The antibody in this study covers a patch of a PRC-barrel domain-containing protein from Candidatus Yanofskybacteria. The patch takes in one face of a helix, the loop that follows it, and several neighboring strands, mixing nonpolar side chains with charged ones.

Target sequence: MRLSLSQKWVDKLVNLPETGMGYQIVDVYLESGAIVRKILVINCEELVIHPPWTFFENDIQDICLSPQNKQA

Starting antibody Fv: VH: EVQLVESGGGLVQPGGSLRLSCAASGFPFDLFYIHWVRQAPGKGLEWVASIVADTGTTSYADSVKGRFTISADTSKNTAYLQMNSLRAEDTAVYYCARKRKKFLAYWGQGTLVTVSS VL: DIQMTQSPSSLSASVGDRVTITCRASQSISSLLAWYQQKPGKAPKLLIYSASTLESGVPSRFSGSRSGTDFTLTISSLQPEDFATYYCQQSYSYPLTFGQGTKVEIK

This is the structural model for those sequences.
Amino acid sequence: MRLSLSQKWVDKLVNLPETGMGYQIVDVYLESGAIVRKILVINCEELVIHPPWTFFENDIQDICLSPQNKQA
Amino acid sequence: EVQLVESGGGLVQPGGSLRLSCAASGFPFDLFYIHWVRQAPGKGLEWVASIVADTGTTSYADSVKGRFTISADTSKNTAYLQMNSLRAEDTAVYYCARKRKKFLAYWGQGTLVTVSS
Amino acid sequence: DIQMTQSPSSLSASVGDRVTITCRASQSISSLLAWYQQKPGKAPKLLIYSASTLESGVPSRFSGSRSGTDFTLTISSLQPEDFATYYCQQSYSYPLTFGQGTKVEIK
Repeated sequence: MRLSLSQKWVDKLVNLPETGMGYQIVDVYLESGAIVRKILVINCEELVIHPPWTFFENDIQDICLSPQNKQA
Repeated sequence: EVQLVESGGGLVQPGGSLRLSCAASGFPFDLFYIHWVRQAPGKGLEWVASIVADTGTTSYADSVKGRFTISADTSKNTAYLQMNSLRAEDTAVYYCARKRKKFLAYWGQGTLVTVSS
Repeated sequence: DIQMTQSPSSLSASVGDRVTITCRASQSISSLLAWYQQKPGKAPKLLIYSASTLESGVPSRFSGSRSGTDFTLTISSLQPEDFATYYCQQSYSYPLTFGQGTKVEIK
């Protein structure tokens, strides 16, 4: 499932480094207090969300790059 | 490395049809939009169409709606542009491109389509 | 649709000159603007994205800036290899639209 991001999140993400060639790995903080970790963002404009996760764009409180040092 | 290679250009009469291919490699094909951008001889650049294979989402410029159809075959890592009811103003070099962030960073070499009687 | 008005349409300059190309958007596009260089017979090459961020491998003599809906590409000291046509392009909304181009000729 793809979720289109509003301009607020696009503007934030275009100013953050990429994780790879055209994508970023992010943690999504929901208004509910839930944190959905390691979500793929394509081109700073779309989240790729896999089951069991489902949420709407207006449920998003914040989006941050996932920490990379955990891959070691 | 990201690579895009266009093919299928050629000479066609007005009202005719032609299918362009954009063979892609070096990235997860189904996750990224493929864009077609064209350039008439001696003219500027015009975005034409885009597709992402995992959802099948497409978009088209008004100048080509109803005449052009973009599609993708994930088993071949290839996007297609089916061009029908071709007109002289469709004469152009057709590029396929992919974004990095929101910007078209990866371009193929282009394929020439000439529509003339 | 967002129109991108680019000026000048062409210019001639000498090696070592400072060159400035401008692009104006018909509405706010945030900083979602790219600059491309295109040489004859080649695909466009991304130079600058997000109005002012230099693409990897692009010489530091290229820079971009934004003031509202006005965007500027600057070449601080023109080199012979900078002979090309330059395009701006907005990535704010579909349809993606380009400026009409600026041809830079070296004297």

Every structure and outcome here comes from a model's prediction of the interface, and none from an experiment. Residues are numbered sequentially along each chain, without an antibody numbering scheme. Each variant is built from and compared with the incumbent, the best design so far.

## Heavy-chain F32Y

In CDR-H1, F32 rests against target G22, Y23 and I42. Adding a hydroxyl with F32Y is predicted to weaken binding. The variant cannot be placed reliably on the target, so any reason is an inference: the site may have no room or partner for a polar tip.

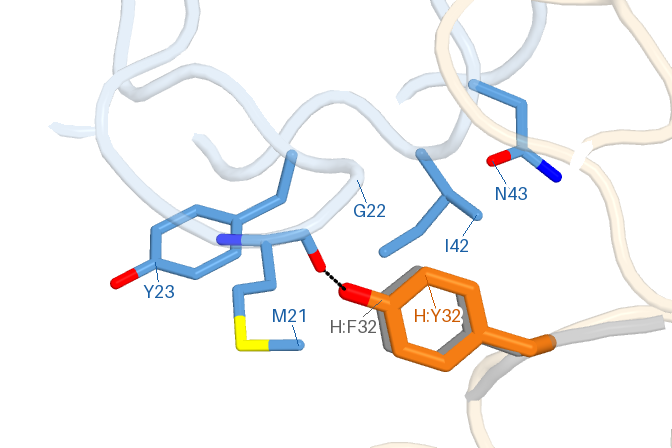
Heavy-chain F32Y near target G22, Y23 and I42, with the old side chain gray, the new one orange and target residues blue. Each close-up shows one of several predicted models, with close polar atoms joined by dashes; only those that persist from model to model count as bonds in the text.

## Heavy-chain F32V

F32V replaces the same ring with a small, branched side chain. This too is predicted to weaken binding, and the pose is uncertain. Valine is nonpolar but probably too short to span target G22, Y23 and I42.

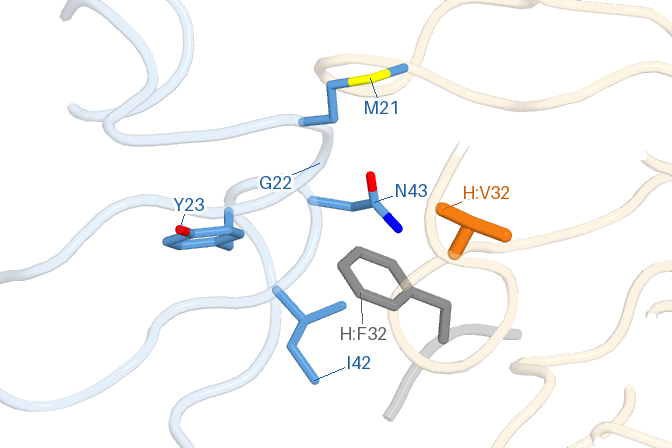
Heavy-chain F32V beside target G22, Y23 and I42.

## Heavy-chain R100D

R100, in CDR-H3, lies against target E18 and forms a salt bridge with it. Reversing the charge with R100D weakens predicted binding. No dependable pose emerges, but an aspartate near that glutamate would plausibly be repelled. The starting design remains the incumbent.

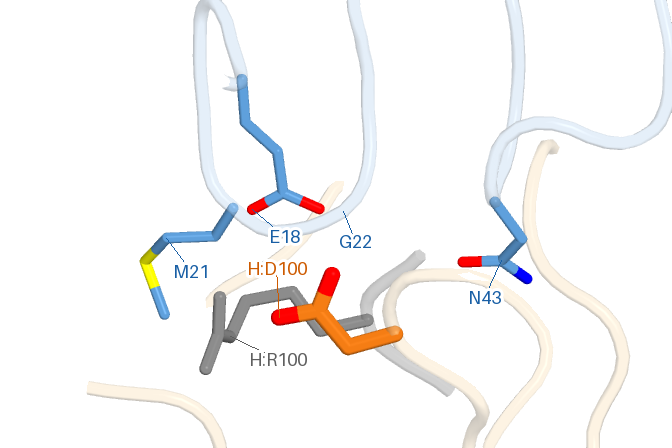
Heavy-chain R100D with target E18 and M21.

## Heavy-chain K101Y

K101, also in CDR-H3, touches target V14, E18 and C44 and hydrogen-bonds to the backbone of V14 and L16. Its own backbone bonds to E18. K101Y is predicted to strengthen binding greatly and becomes the incumbent.

Tyrosine touches the same residues, while its hydroxyl bonds to the backbone of target L16 and E18. Its main chain now bonds to target N43 as well as E18, although heavy-chain R100 no longer lies as closely against E18. A rigid ring probably fills this space better than flexible lysine while still offering the target's backbone a polar partner.

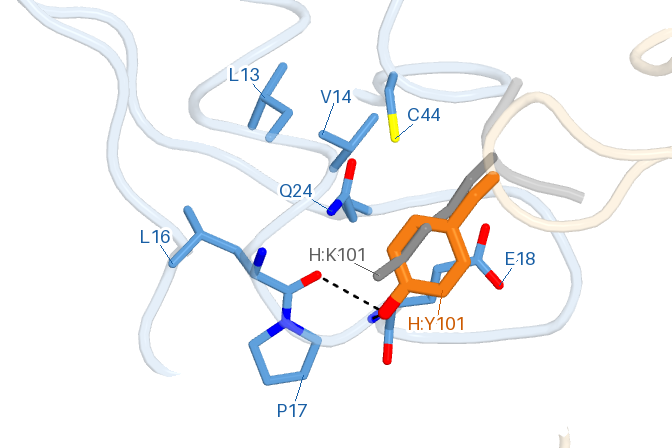
Heavy-chain K101Y among target V14, L16, E18 and C44.

## Heavy-chain L31F and K99I

L31 in CDR-H1 makes a backbone hydrogen bond to target R2, and K99 in CDR-H3 both touches target N43 and bonds to it through the backbone. Together, L31F and K99I are predicted to weaken binding sharply. The pose is unreliable, and the cost could come from the added bulk, the lost charge or both.

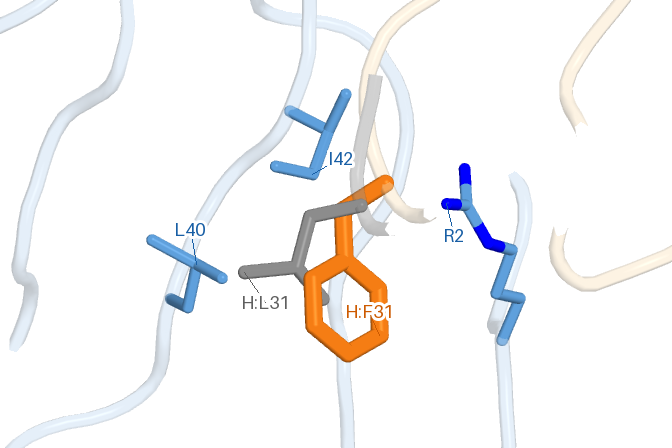
Heavy-chain L31F near target R2, L40 and I42.

## Heavy-chain K102T and Y106F

Within CDR-H3, K102 touches target V10 and forms a salt bridge with E45, while Y106 leans on target M21. Combining K102T with Y106F is predicted to strengthen binding, and both are carried forward.

T102 sits against E45 without a salt bridge, F106 stays on M21, and heavy-chain framework residue V2 loses touch with M21. These contacts do not readily explain the gain, and neither change can be credited alone.

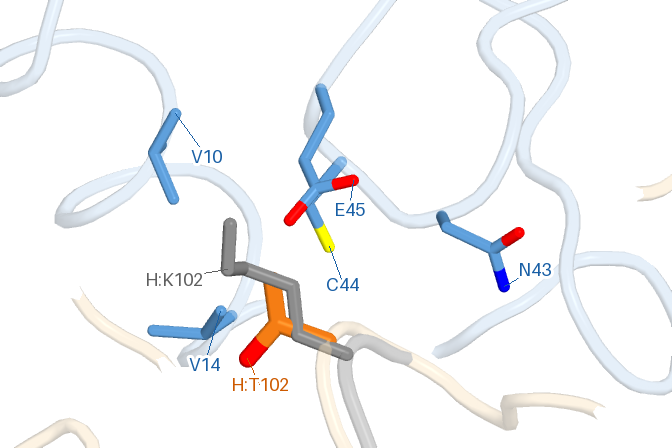
Heavy-chain K102T with target V10 and E45.

## Heavy-chain F32T

F32T puts a small polar residue where the ring meets target G22, Y23 and I42. Predicted binding weakens greatly.

Threonine only grazes target I42 and N43, and the surrounding contacts shift. Heavy-chain V2 and F27 reach target M21, and heavy-chain Y33 lies against target I42 instead of E46. Heavy-chain L31 and K99 lose their backbone bonds to target R2 and N43. The ring thus seems to help hold its neighbors in position.

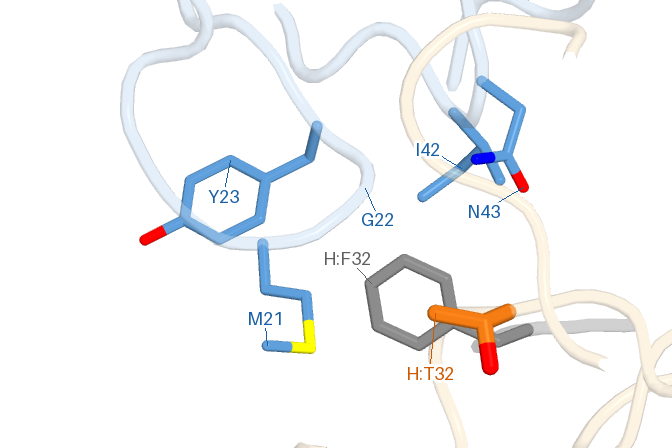
Heavy-chain F32T near target I42 and N43.

## Heavy-chain R100I

In the incumbent, R100 pairs with target E18 and touches M21. R100I, which removes the charge, is predicted to strengthen binding and joins the incumbent.

The salt bridge disappears, isoleucine keeps the contact with M21, and heavy-chain V2 returns to that methionine. Nonpolar contact here may be worth more than the ion pair, since charges give up favorable interactions with water when they meet. Aspartate, tried earlier, suits neither M21 nor E18.

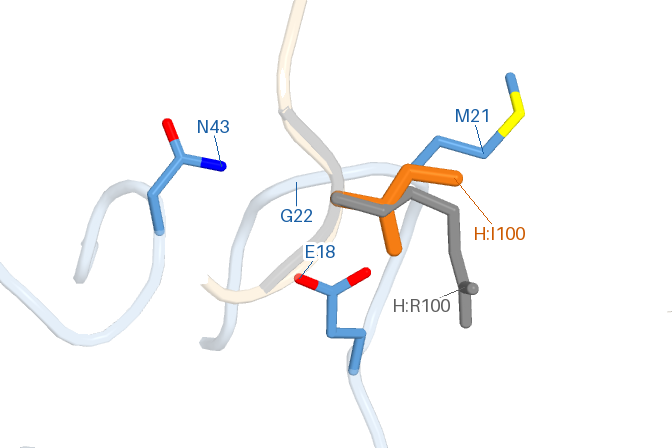
Heavy-chain R100I with target E18 and M21.

## Heavy-chain F32Y in the current incumbent

F32 still contacts target G22, Y23 and I42, and F32Y is now tested alongside the altered CDR-H3. It is predicted to weaken binding severely, again without a trustworthy pose. The changes elsewhere apparently do nothing to accommodate the hydroxyl.

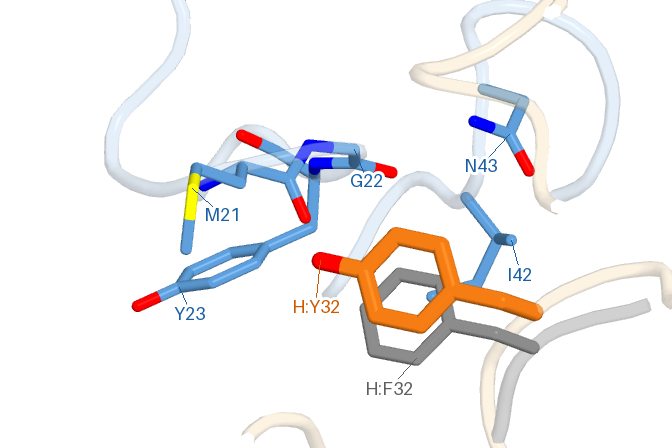
Heavy-chain F32Y laid onto the earlier design's pose, near target G22, Y23 and I42.

## Heavy-chain Y101H and T102H

Y101 lies among target V14, E18 and C44 and bonds to the backbone of L16 and E18, while T102 touches target E45. The changes Y101H and T102H together bring a large predicted weakening of binding.

H101 keeps bonds to target E18 and N43 but loses V14, L16 and C44, and heavy-chain F103 also leaves V14. H102 keeps E45 and adds contact with target V10 and bonds to N43, while heavy-chain I100 reaches target G22. The lost coverage of V14 may outweigh these additions, though the effects of the histidines cannot be separated.

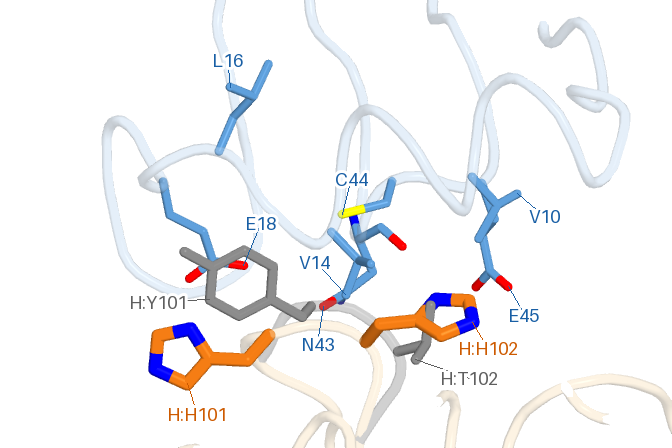
Heavy-chain Y101H and T102H among target V10, V14, E18, N43 and E45.

## Heavy-chain V52K

V52, in CDR-H2, sits against target R2. With V52K, binding is predicted to be far weaker. The placement is uncertain, but a long, positive side chain beside an arginine could cause both crowding and repulsion.

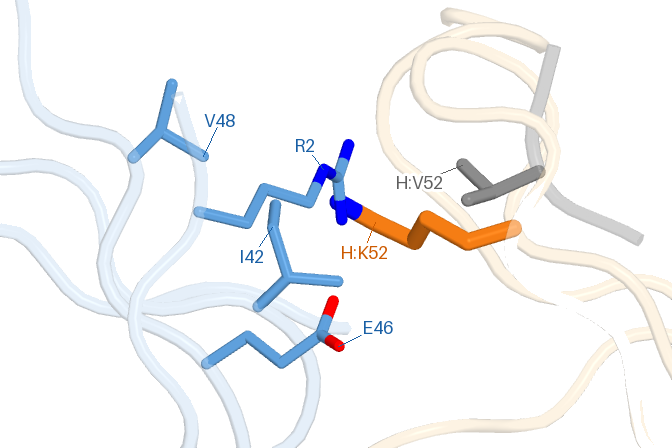
Heavy-chain V52K laid onto the earlier design's pose, near target R2 and E46.

## Heavy-chain F32L

F32L offers target G22, Y23 and I42 a sizeable aliphatic side chain in place of the ring. The model predicts much weaker binding and settles on no clear pose. Hydrophobicity alone seems insufficient, which suggests that the ring's flat shape matters.

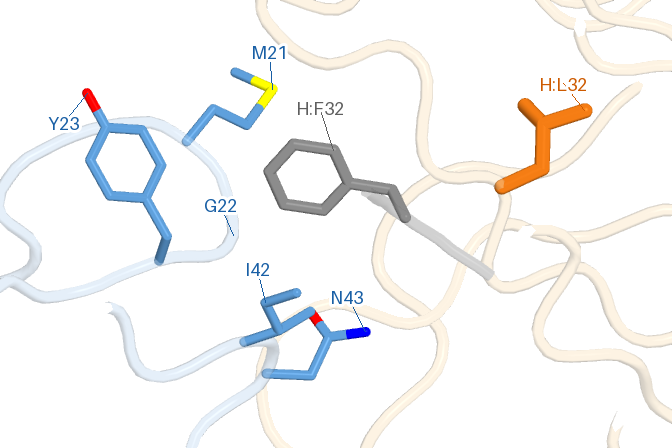
Heavy-chain F32L beside target G22, Y23 and I42.

## Light-chain S30T

S30, in CDR-L1, hydrogen-bonds to D11 on the target's helix. S30T leaves predicted binding essentially unchanged, so the incumbent keeps serine. Threonine preserves the bond and adds some contact with D11, but its extra methyl appears to contribute little.

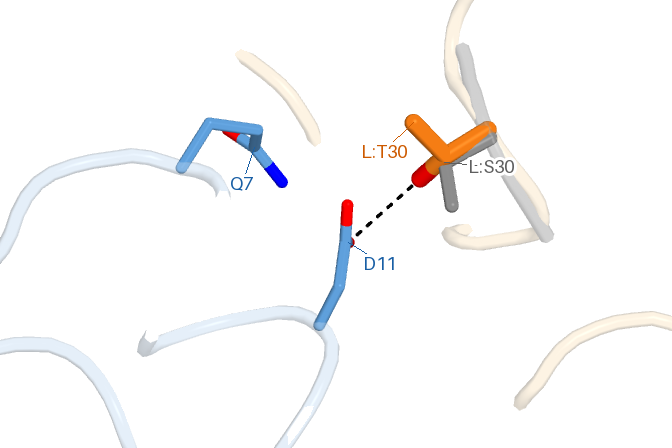
Light-chain S30T with target Q7 and D11.

## Heavy-chain F32M and light-chain Y92N

This variant combines heavy-chain F32M, at the ring touching target G22, Y23 and I42, with light-chain Y92N, at a CDR-L3 residue touching target Q7. It is predicted to weaken binding greatly, and its pose is unresolved. Earlier results make F32M a suspect, but Y92N may contribute.

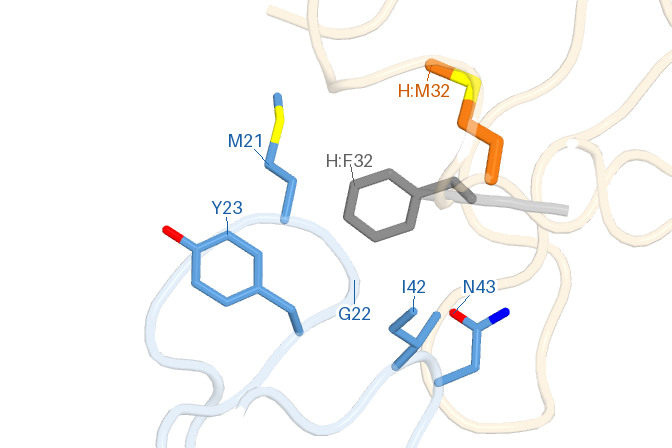
Heavy-chain F32M near target G22, Y23 and I42.

## Heavy-chain I100V and F106L

I100 and F106 both rest on target M21. Shrinking them with I100V and F106L weakens predicted binding by a wide margin. No reliable pose is available, but the smaller pair may leave the methionine poorly covered. Either change could be responsible.

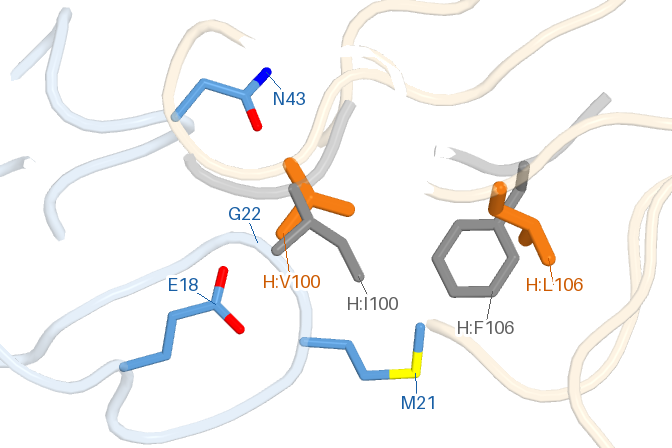
Heavy-chain I100V and F106L around target M21.

## Heavy-chain K99S

K99 touches target N43, bonds to it through the backbone and now forms a salt bridge with E45. K99S is predicted to weaken binding steeply, leaving the pose in doubt. Serine lacks both the reach and the charge of lysine, which may matter all the more now that heavy-chain position 102 no longer pairs with E45.

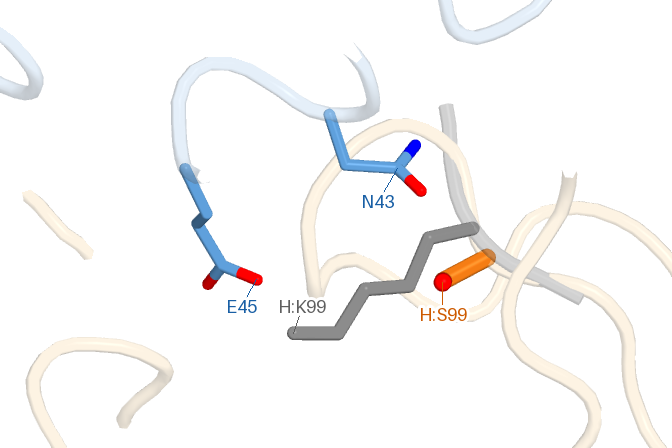
Heavy-chain K99S laid onto the earlier design's pose, with target N43 and E45.

## Light-chain Y92L

Y92 lies against target Q7. After Y92L, predicted binding is about the same, and the incumbent stands. Leucine keeps the Q7 contact, light-chain L32 gains target V10, and heavy-chain F103 loses target V14. An aromatic ring seems dispensable here.

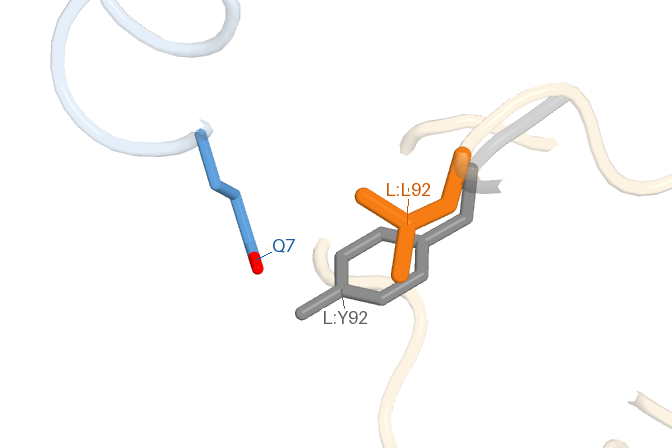
Light-chain Y92L beside target Q7.

## Heavy-chain D54W

D54, in CDR-H2, forms a salt bridge with target R2. A large predicted loss of binding follows D54W. The pose is not dependable, but tryptophan removes the complementary charge and may be too bulky.

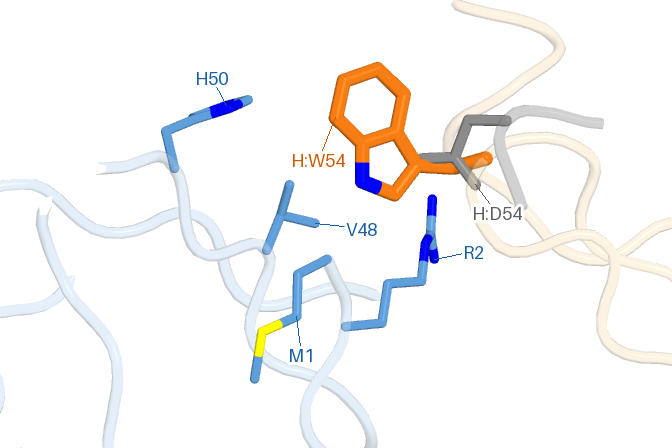
Heavy-chain D54W laid onto the earlier design's pose, near target M1 and R2.

## The resulting design

The best design overall carries heavy-chain R100I, K101Y, K102T and Y106F, all in CDR-H3. Its interface is modelled with confidence, and it is predicted to bind far more strongly than the starting antibody.

Final sequence: VH: EVQLVESGGGLVQPGGSLRLSCAASGFPFDLFYIHWVRQAPGKGLEWVASIVADTGTTSYADSVKGRFTISADTSKNTAYLQMNSLRAEDTAVYYCARKIYTFLAFWGQGTLVTVSS VL: DIQMTQSPSSLSASVGDRVTITCRASQSISSLLAWYQQKPGKAPKLLIYSASTLESGVPSRFSGSRSGTDFTLTISSLQPEDFATYYCQQSYSYPLTFGQGTKVEIK

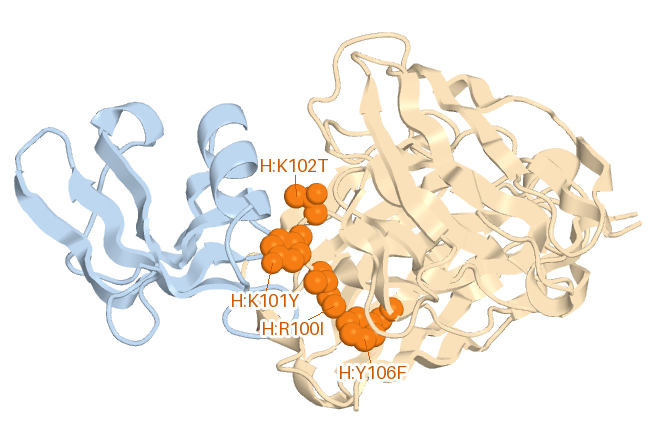
The final complex, with the target pale blue, the antibody pale orange and side chains that differ from the start as orange spheres.

## What this target wants

The predictions favor an interface carried by the heavy chain. Position 32 calls for phenylalanine against target G22, Y23 and I42, and smaller, aliphatic or hydroxyl-bearing replacements are best avoided. Position 101 favors tyrosine, which covers target V14 and C44 while bonding to the loop backbone. Target M21 is well served by the nonpolar pair I100 and F106. Avoid shrinking both together, or placing an acid at position 100.

Charge is favored selectively. Keep heavy-chain K99 by target N43 and E45, and heavy-chain D54 by target R2, with no lysine at neighboring position 52. The salt bridges from heavy-chain positions 100 and 102 appear expendable, though T102 is supported only in combination with F106. On the light chain, serine or threonine at position 30 and tyrosine or leucine at position 92 are predicted to serve about equally well.